# Mutating a minibinder against riboflavin synthase

A leucine near the end of a helix in bacterial riboflavin synthase marked the spot where the first two helices of a 67-residue minibinder met the target. The binder's third helix lay against neighboring nonpolar residues bordered by charged ones.

Target sequence: MFTGIIEGVGRIRSFRKKGDGVEIEVEVDFNLERSNVGDSIAVNGCCLTVTSRLGKSFWADLSPETLSRTTLGTLQVEDPVNLERALQLGQRLHGHIVQGHIDGVGKILKINEFNGGVQLLIEIPGNLSRYMVDKGSITVDGVSLTINHCDQDHFSVMVIPHTKLKTTFSGLDVGDMVNLEVDIIGKYVEKLTFLDSEQYRKSSEITKEFLKKHGF

Starting binder: DPPMSDAQKAKLIAMFDEVIAKRKARNPNATEEEAERRRSQFQAFIDQMSDGDFERIKRYLRKAKAQ

Predicted structure:
Amino acid sequence: MFTGIIEGVGRIRSFRKKGDGVEIEVEVDFNLERSNVGDSIAVNGCCLTVTSRLGKSFWADLSPETLSRTTLGTLQVEDPVNLERALQLGQRLHGHIVQGHIDGVGKILKINEFNGGVQLLIEIPGNLSRYMVDKGSITVDGVSLTINHCDQDHFSVMVIPHTKLKTTFSGLDVGDMVNLEVDIIGKYVEKLTFLDSEQYRKSSEITKEFLKKHGF
Amino acid sequence: DPPMSDAQKAKLIAMFDEVIAKRKARNPNATEEEAERRRSQFQAFIDQMSDGDFERIKRYLRKAKAQ
């Protein structure tokens, strides 16, 4: 579990093919003293398990699903990545609840600079807009942000100067792809109020009863 | 963070009930038993939430009502 508060920016140093997936090496410029093998680290918001540590680097496995469903499949050597260590028992929760499970990949449509910060307009993939609201929370490349405006096709966020400087957001360009995780609270509220799956099953039962009545 | 007040929880439950009532009206096969199960799950959910989550949950319930 994560908060969407980035601890630092790492650099991709190498890739190795490993079975059907890939193993990555990430070099960090902050203190990893409490991160051990088997711990979780979010890389651009994607929860990965540390497989080894050496010097200022850690290694993690990327599954085929992670490679195909996230921006991690398009990373290159020297690419910067946002890093957050998983919460430990007893740590304070800042930001919002972030699982490190990417729901989709969005495209940067527009970047507007405002007094050292930026406003981003981001394309919403698939039907994720159903879990998003104005002034709600969203995670973009592991960064917890507040939605300014959201419609069916895109949303906007404001990135304050501190966040821009402390994350990969200072290097974003129009057309770049970013990992998105919607607010788990939004998902859960929608789940609890959705009744359609039971309607489909009951409709099938009625259709079978109708056919039986008429000798089929 | 402190838990939500009883008044905050009561408001979220009332909003949840409005969403369920609206969706039941559109779905003649929806059962009262399933609606009550969902209500109990929602109660348990908000009992684990903090005061700081109140406004966000309220906004999601408004979105669900509009859909």
């Amino acid at each position: 579990m994560f908060t969407g508060i980035i601890e630092g920016v790492g650099r991709i140093r190498s890739f190795r093919k490993k079975g059907d997936g890939v193993e990555i090496e990430v070099e960090v410029d902050f203190n990893l003293e409490r991160s051990n093998v088997g711990d979780s680290i979010a890389v651009n918001g994607c929860c990965l398990t540390v497989t080894s540590r050496l010097g200022k680097s850690f290694w993690a496995d990327l599954s085929p699903e992670t490679l195909s469903r996230t921006t991690l499949g398009t990373l290159q050597v020297e690419d910067p990545v946002n890093l957050e260590r998983a919460l430990q028992l007893g740590q304070r929760l800042h930001g919002h609840i972030v699982q490190g499970h990417i729901d989709g990949v969005g495209k940067i449509l527009k970047i507007n600079e405002f007094n050292g910060g930026v406003q981003l307009l981001i394309e919403i993939p698939g039907n994720l807009s159903r879990y998003m609201v104005d002034k709600g929370s969203i995670t973009v490349d592991g960064v917890s942000l507040t939605i300014n405006h959201c419609d069916q096709d895109h949303f906007s966020v404001m990135v304050i100067p501190h966040t821009k400087l402390k994350t990969t957001f200072s290097g974003l360009d129009v057309g770049d792809m970013v990992n998105l995780e919607v607010d788990i609270i939004g998902k859960y509220v929608e789940k609890l109020t959705f009744l359609d799956s039971e309607q489909y099953r009951k409709s099938s039962e009625i259709t079978k009863e109708f056919l039986k009545k008429h000798g089929f | 963070d402190p838990p939500m007040s009883d008044a905050q929880k009561a408001k979220l439950i009332a909003m949840f009930d409005e969403v369920i009532a609206k969706r039941k009206a559109r779905n003649p096969n929806a059962t009262e038993e399933e609606a009550e199960r969902r209500r109990s799950q929602f109660q348990a959910f908000i009992d684990q939430m903090s005061d700081g989550d109140f406004e966000r949950i309220k906004r999601y319930l408004r979105k669900a009502k509009a859909q």

All structures and binding changes here were computed, and none was confirmed by measurement. Each round mutated the running best. Residues numbered up to 67 are the binder's unless labeled otherwise, and higher numbers are the target's.

## Round 1: phenylalanine 45 to tyrosine

Phe45, on the binder's second helix, rested against target Ile185 and Tyr188. With tyrosine there, predicted engagement fell far below the running best, and the mutation was dropped.

The binder shifted, Tyr45 met Leu93, Ile97 and Ile185, and the salt bridge from binder Arg23 to target Glu190 disappeared. A hydroxyl is costly to bury without a partner, which may explain why it suited this greasy patch poorly.

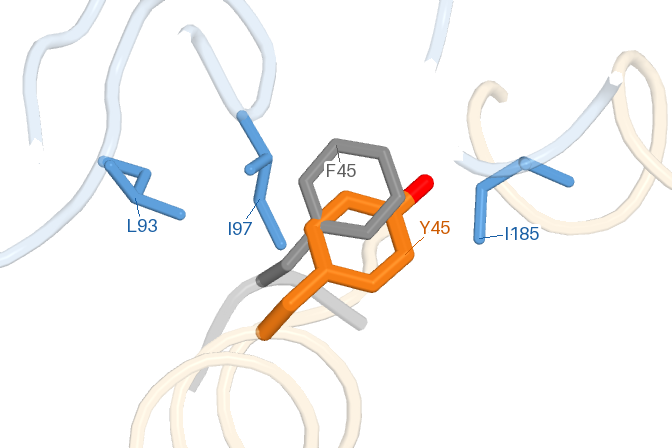
Phenylalanine 45 to tyrosine near target Leu93, Ile97 and Ile185, with the old side chain gray, the new one orange and target residues blue. Only one of the repeated predictions is pictured each time, with dashes for its possible hydrogen bonds; only those that persist from model to model count as bonds in the text.

## Round 2: tyrosine 60 to histidine

Tyr60, on the third helix, touched Val133, Ile185, Gly186 and Val189 and hydrogen-bonded to Asp183. Modelling placed the histidine variant level with the running best, so tyrosine stayed.

His60 kept those nonpolar contacts but lost Asp183. Binder Arg56 and Ile57 reached Ile185, while Arg23 lost its links to Glu190 and Thr193. The smaller ring apparently covered enough of the patch.

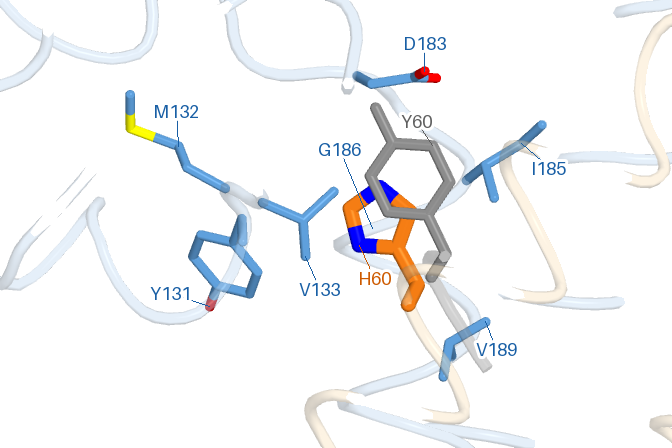
Tyrosine 60 to histidine among target Val133, Asp183, Ile185, Gly186 and Val189.

## Round 3: phenylalanine 45 to tryptophan

The ring lying against Ile185 and Tyr188 was replaced with an indole. Binding rose, per the model, and this variant became the running best.

Trp45 kept both partners and added Val189 and Leu192, while Arg56 gained contact with Ile185. The indole probably covered more hydrophobic surface than phenylalanine could, without tyrosine's projecting hydroxyl.

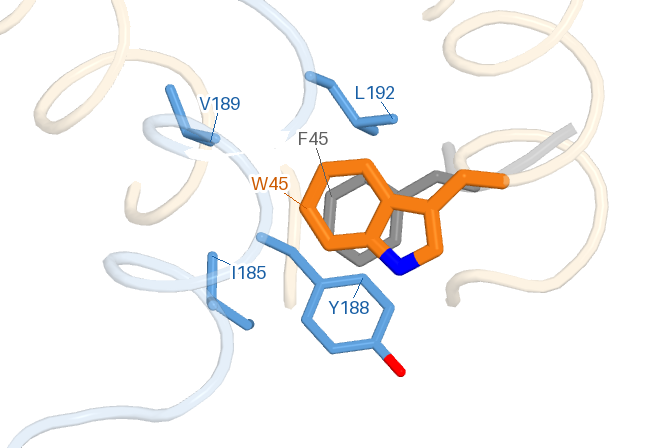
Phenylalanine 45 to tryptophan against target Ile185, Tyr188, Val189 and Leu192.

## Round 4: glycine 52 to glutamate

Gly52, on the third helix, had no lasting contact with the target. In the glutamate variant, the predicted interaction was preserved, and the running best stood.

Glu52 found no partner either, so its charge presumably stayed in solvent.

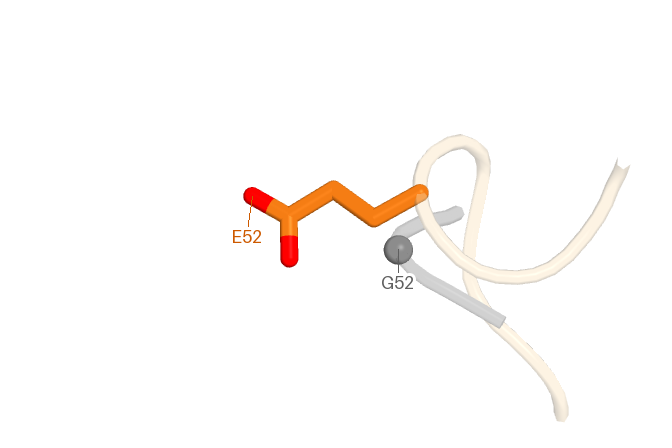
Glycine 52 to glutamate, with no target residue close enough to draw.

## Round 5: isoleucine 13 to alanine, tryptophan 45 to phenylalanine, methionine 49 to lysine, aspartate 53 to glutamate

Ile13, on the first helix, lay off the interface, and Trp45 spanned Ile185, Tyr188, Val189 and Leu192. Met49, in a loop, and Asp53, on the third helix, both touched Ile185. Together these mutations were expected to weaken the complex, and they were discarded.

Phe45 gave up Val189 and Leu192, and Lys49 left Ile185. Glu53 kept its contact, and Ala13 made none. Reversing round 3 likely contributed, though the individual effects could not be separated.

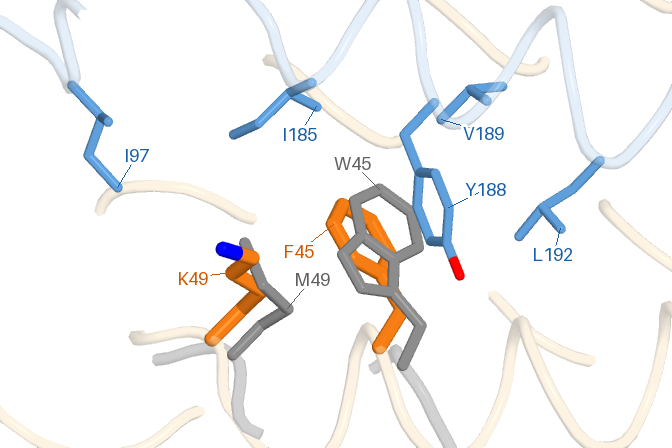
Tryptophan 45 to phenylalanine and methionine 49 to lysine near target Ile185, Tyr188, Val189 and Leu192.

## Round 6: isoleucine 13 to serine, valine 19 to alanine, glutamine 41 to lysine, tryptophan 45 to phenylalanine

On the first helix, Ile13 had no target partner and Val19 leaned on Thr193. On the second, Gln41 grazed Leu192 and Trp45 covered the nonpolar patch. This variant performed worse than the running best in prediction and was set aside.

Lys41 lay against Leu192 and Ser13 stayed clear, but Ala19 scarcely reached Thr193, and Phe45 again met only Ile185 and Tyr188. Reduced nonpolar coverage was a plausible cause.

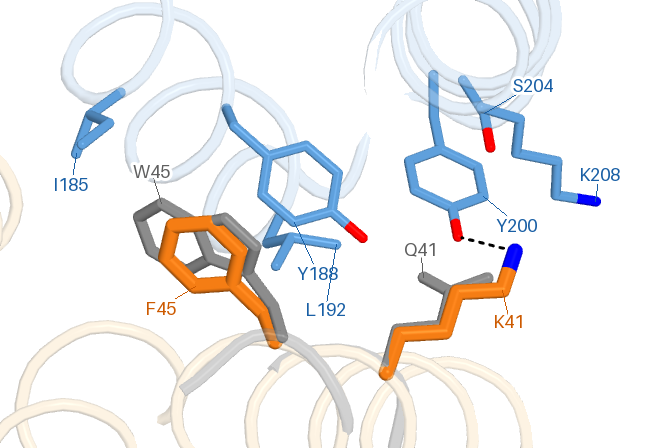
Tryptophan 45 to phenylalanine and glutamine 41 to lysine near target Ile185, Tyr188 and Leu192.

## Round 7: phenylalanine 16 to histidine

Phe16, on the first helix, sat against Leu192 and Thr193. Histidine sharply reduced computed engagement and was not kept.

His16 traded those contacts for a hydrogen bond to the Leu192 backbone, and Arg23 lost its salt bridge to Glu190. One polar bond seemed a poor substitute for a hydrophobic ring.

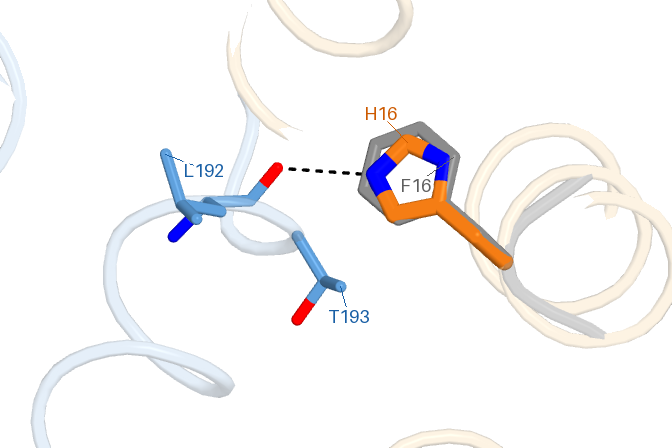
Phenylalanine 16 to histidine beside target Leu192 and Thr193.

## Round 8: tyrosine 60 to histidine

With Trp45 in place, Tyr60 touched Met132 as well as its earlier partners. The histidine variant came out even with the running best in the model, and tyrosine remained.

His60 lost Met132 and Asp183 but held Val133, Ile185, Gly186 and Val189, while Ile57 reached Ile185. The hydrogen bond to Asp183 appeared dispensable.

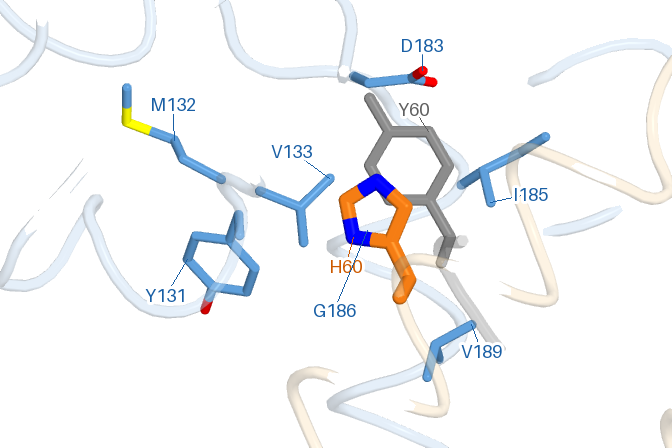
Tyrosine 60 to histidine near target Met132, Val133, Asp183, Ile185 and Val189.

## Round 9: phenylalanine 16 to methionine

The ring against Leu192 and Thr193 was exchanged for a flexible nonpolar chain. Modelled binding dropped, so Phe16 stayed.

Met16 touched the same residues, so its contacts did not explain the decline, although Arg56 lost Ile185 elsewhere. A flat, rigid ring may simply have fitted better.

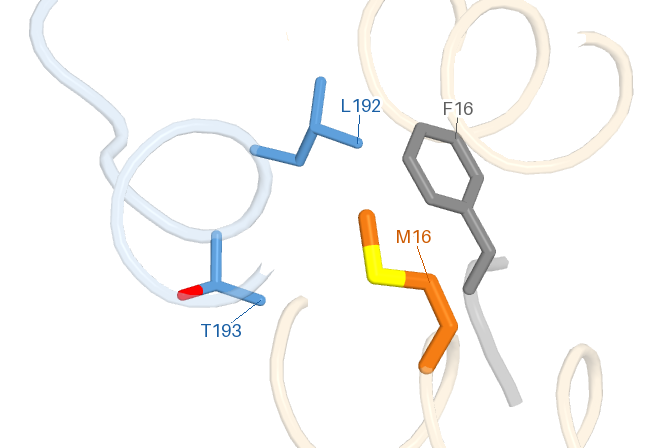
Phenylalanine 16 to methionine against target Leu192 and Thr193.

## Round 10: glutamate 34 to serine, arginine 56 to valine, arginine 59 to lysine, leucine 61 to glutamate

Glu34, on the second helix, touched Leu195 and hydrogen-bonded to the Asp196 backbone. On the third helix, Arg56 paired with Asp183 and touched Ile185, Arg59 lay against Lys135, and Leu61 met Val189. The predicted interaction was greatly weakened, and none of these mutations was retained.

The binder adopted a different pose. Ser34 lost contact, Val56 moved to Lys135, and Lys59 met Val133 and the Asp134 backbone. Losing the salt bridge and placing Glu61's charge against Val189 could each have hurt.

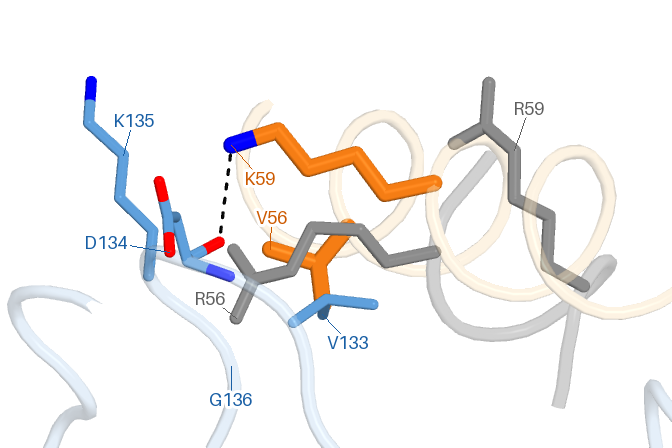
Arginine 56 to valine and arginine 59 to lysine near target Val133, Asp134 and Lys135.

## Round 11: aspartate 1 to leucine, glutamate 34 to methionine, glutamine 41 to glutamate, tyrosine 60 to histidine

Asp1 was clear of the target, Glu34 met Leu195 and Asp196, Gln41 brushed Leu192, and Tyr60 covered the patch around Val133 and Ile185. The combination was expected to strengthen the complex, and it became the running best.

Met34 lay against Ser197, Glu41 settled on Leu192, and Leu1 made no contact. His60 gave up Asp183, and Ile57 reached Ile185. Since histidine alone had been neutral, the predicted gain probably involved the other mutations, but none was isolated.

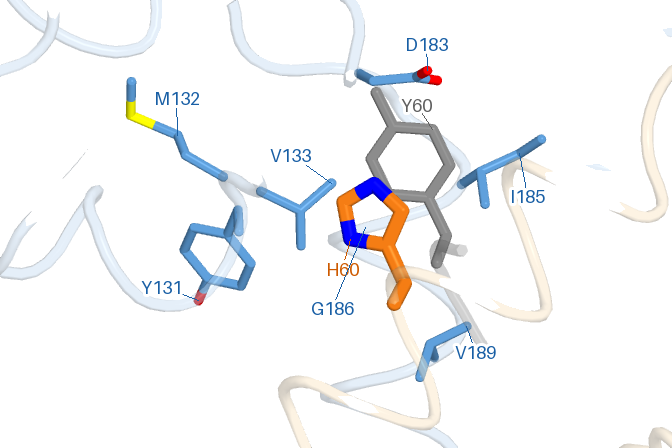
Tyrosine 60 to histidine among target Met132, Val133, Ile185, Gly186 and Val189.

## Round 12: phenylalanine 16 to histidine

In the new running best, Phe16 still rested on Leu192 and Thr193. The histidine variant performed far worse in the model and was dropped.

The pose shifted, and His16 hydrogen-bonded to Tyr188 instead. The links from Arg23 to Glu190, Asn27 to Leu195 and Met34 to Ser197 all broke, suggesting that Phe16 helped hold this side of the binder in place.

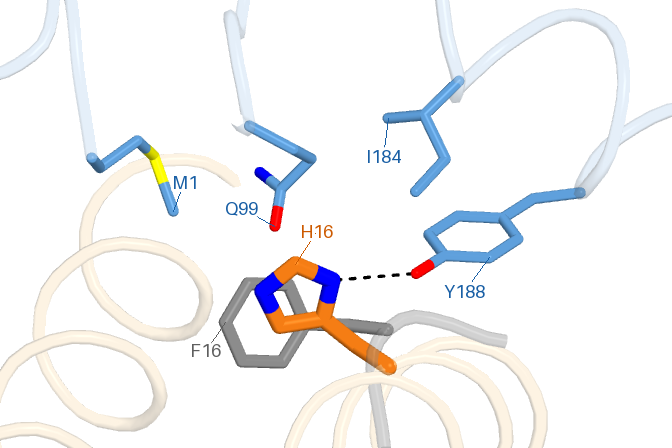
Phenylalanine 16 to histidine near target Gln99, Ile184 and Tyr188.

## Round 13: arginine 23 to lysine, arginine 38 to phenylalanine, glutamate 41 to methionine, arginine 59 to tyrosine

Arg23, on the first helix, paired with Glu190 and hydrogen-bonded to Thr193. Arg38, on the second, bonded to Ser203 and the Phe194 backbone while touching Leu192 and Tyr200. Glu41 met Leu192, and Arg59 met Val133 and Lys135. Computed engagement was greatly reduced, leaving the running best unchanged.

Lys23 only skimmed Thr193 and Leu195, and Phe38 lay against Leu195, Gln199 and Tyr200. Met41 added Ser203, and Tyr59 kept the old partners. The new nonpolar contacts apparently could not replace the polar bonds of Arg23 and Arg38.

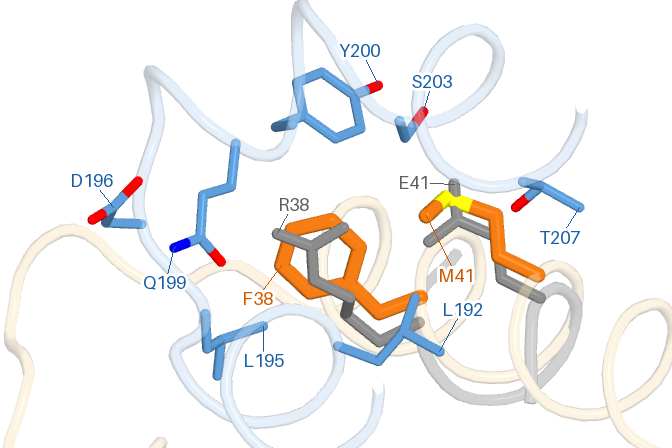
Arginine 38 to phenylalanine and glutamate 41 to methionine near target Leu192, Leu195, Gln199, Tyr200 and Ser203.

## Round 14: glycine 52 to glutamate

Gly52 still lay away from the target. Prediction put the glutamate variant level with the running best, and glycine stayed.

Glu52 again made no lasting contact, consistent with a position outside the interface.

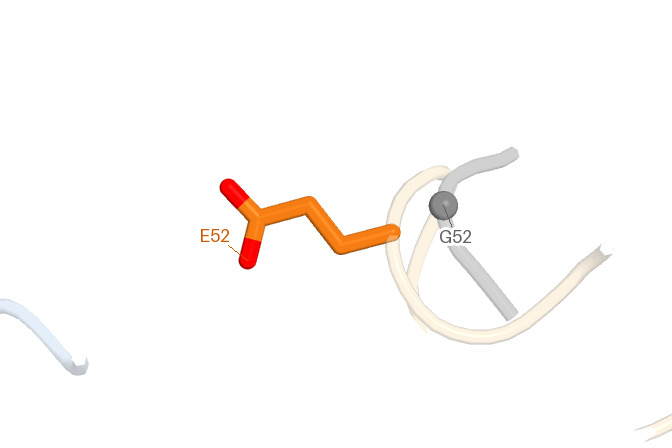
Glycine 52 to glutamate, with no target residue within drawing range.

## Round 15: arginine 23 to glutamate, asparagine 27 to leucine, glutamate 41 to arginine, histidine 60 to phenylalanine

Arg23 held Glu190 and Thr193, and Asn27, in a loop, hydrogen-bonded to the Leu195 backbone. Glu41 touched Leu192, and His60 sat among Met132, Val133, Ile185, Gly186 and Val189. Binding fell, according to the model, and the set was not adopted.

Glu23 turned to Leu195, Leu27 touched Leu195 and Asp196 without hydrogen bonding, and Arg41 stayed on Leu192. Phe60 added Tyr131 and Asp183 but lost Met132. Reversing the charge facing Glu190 was a likely contributor, though it was not tested alone.

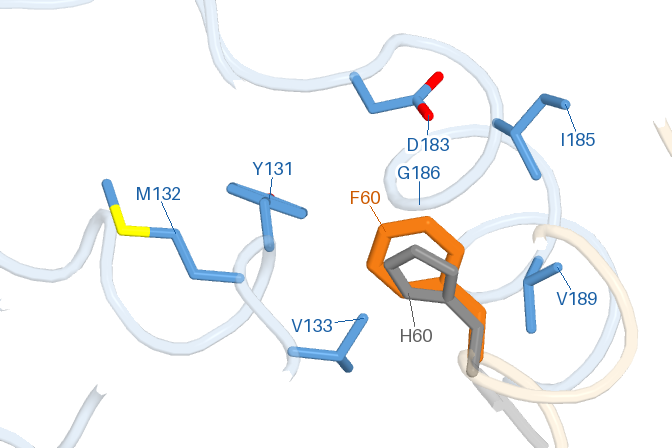
Histidine 60 to phenylalanine near target Tyr131, Val133, Asp183, Ile185 and Val189.

## The best design and what the target favored

The round 11 design was the best overall, with a confidently modelled interface and better predicted binding than the start. It carried aspartate 1 to leucine, glutamate 34 to methionine, glutamine 41 to glutamate, phenylalanine 45 to tryptophan and tyrosine 60 to histidine.

Final binder: LPPMSDAQKAKLIAMFDEVIAKRKARNPNATEEMAERRRSEFQAWIDQMSDGDFERIKRHLRKAKAQ

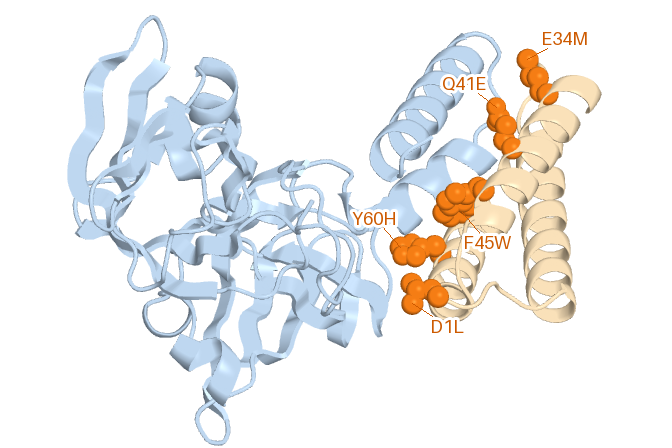
The final complex, with the target pale blue, the binder pale orange and side chains that differ from the start as orange spheres.

The predictions favored hydrophobic rings against the target helix: tryptophan at binder position 45 over Ile185, Tyr188, Val189 and Leu192, and phenylalanine at 16 against Leu192 and Thr193. Position 60 accepted tyrosine or histidine, and position 52 tolerated glutamate.

Around that core, they favored keeping Arg23 opposite Glu190, Arg38 by the Phe194 backbone, Arg56 opposite Asp183 and nonpolar Leu61 on Val189, though this evidence came only from combined mutations. The clearest things to avoid, by prediction, were tyrosine at 45 and histidine or, less severely, methionine at 16.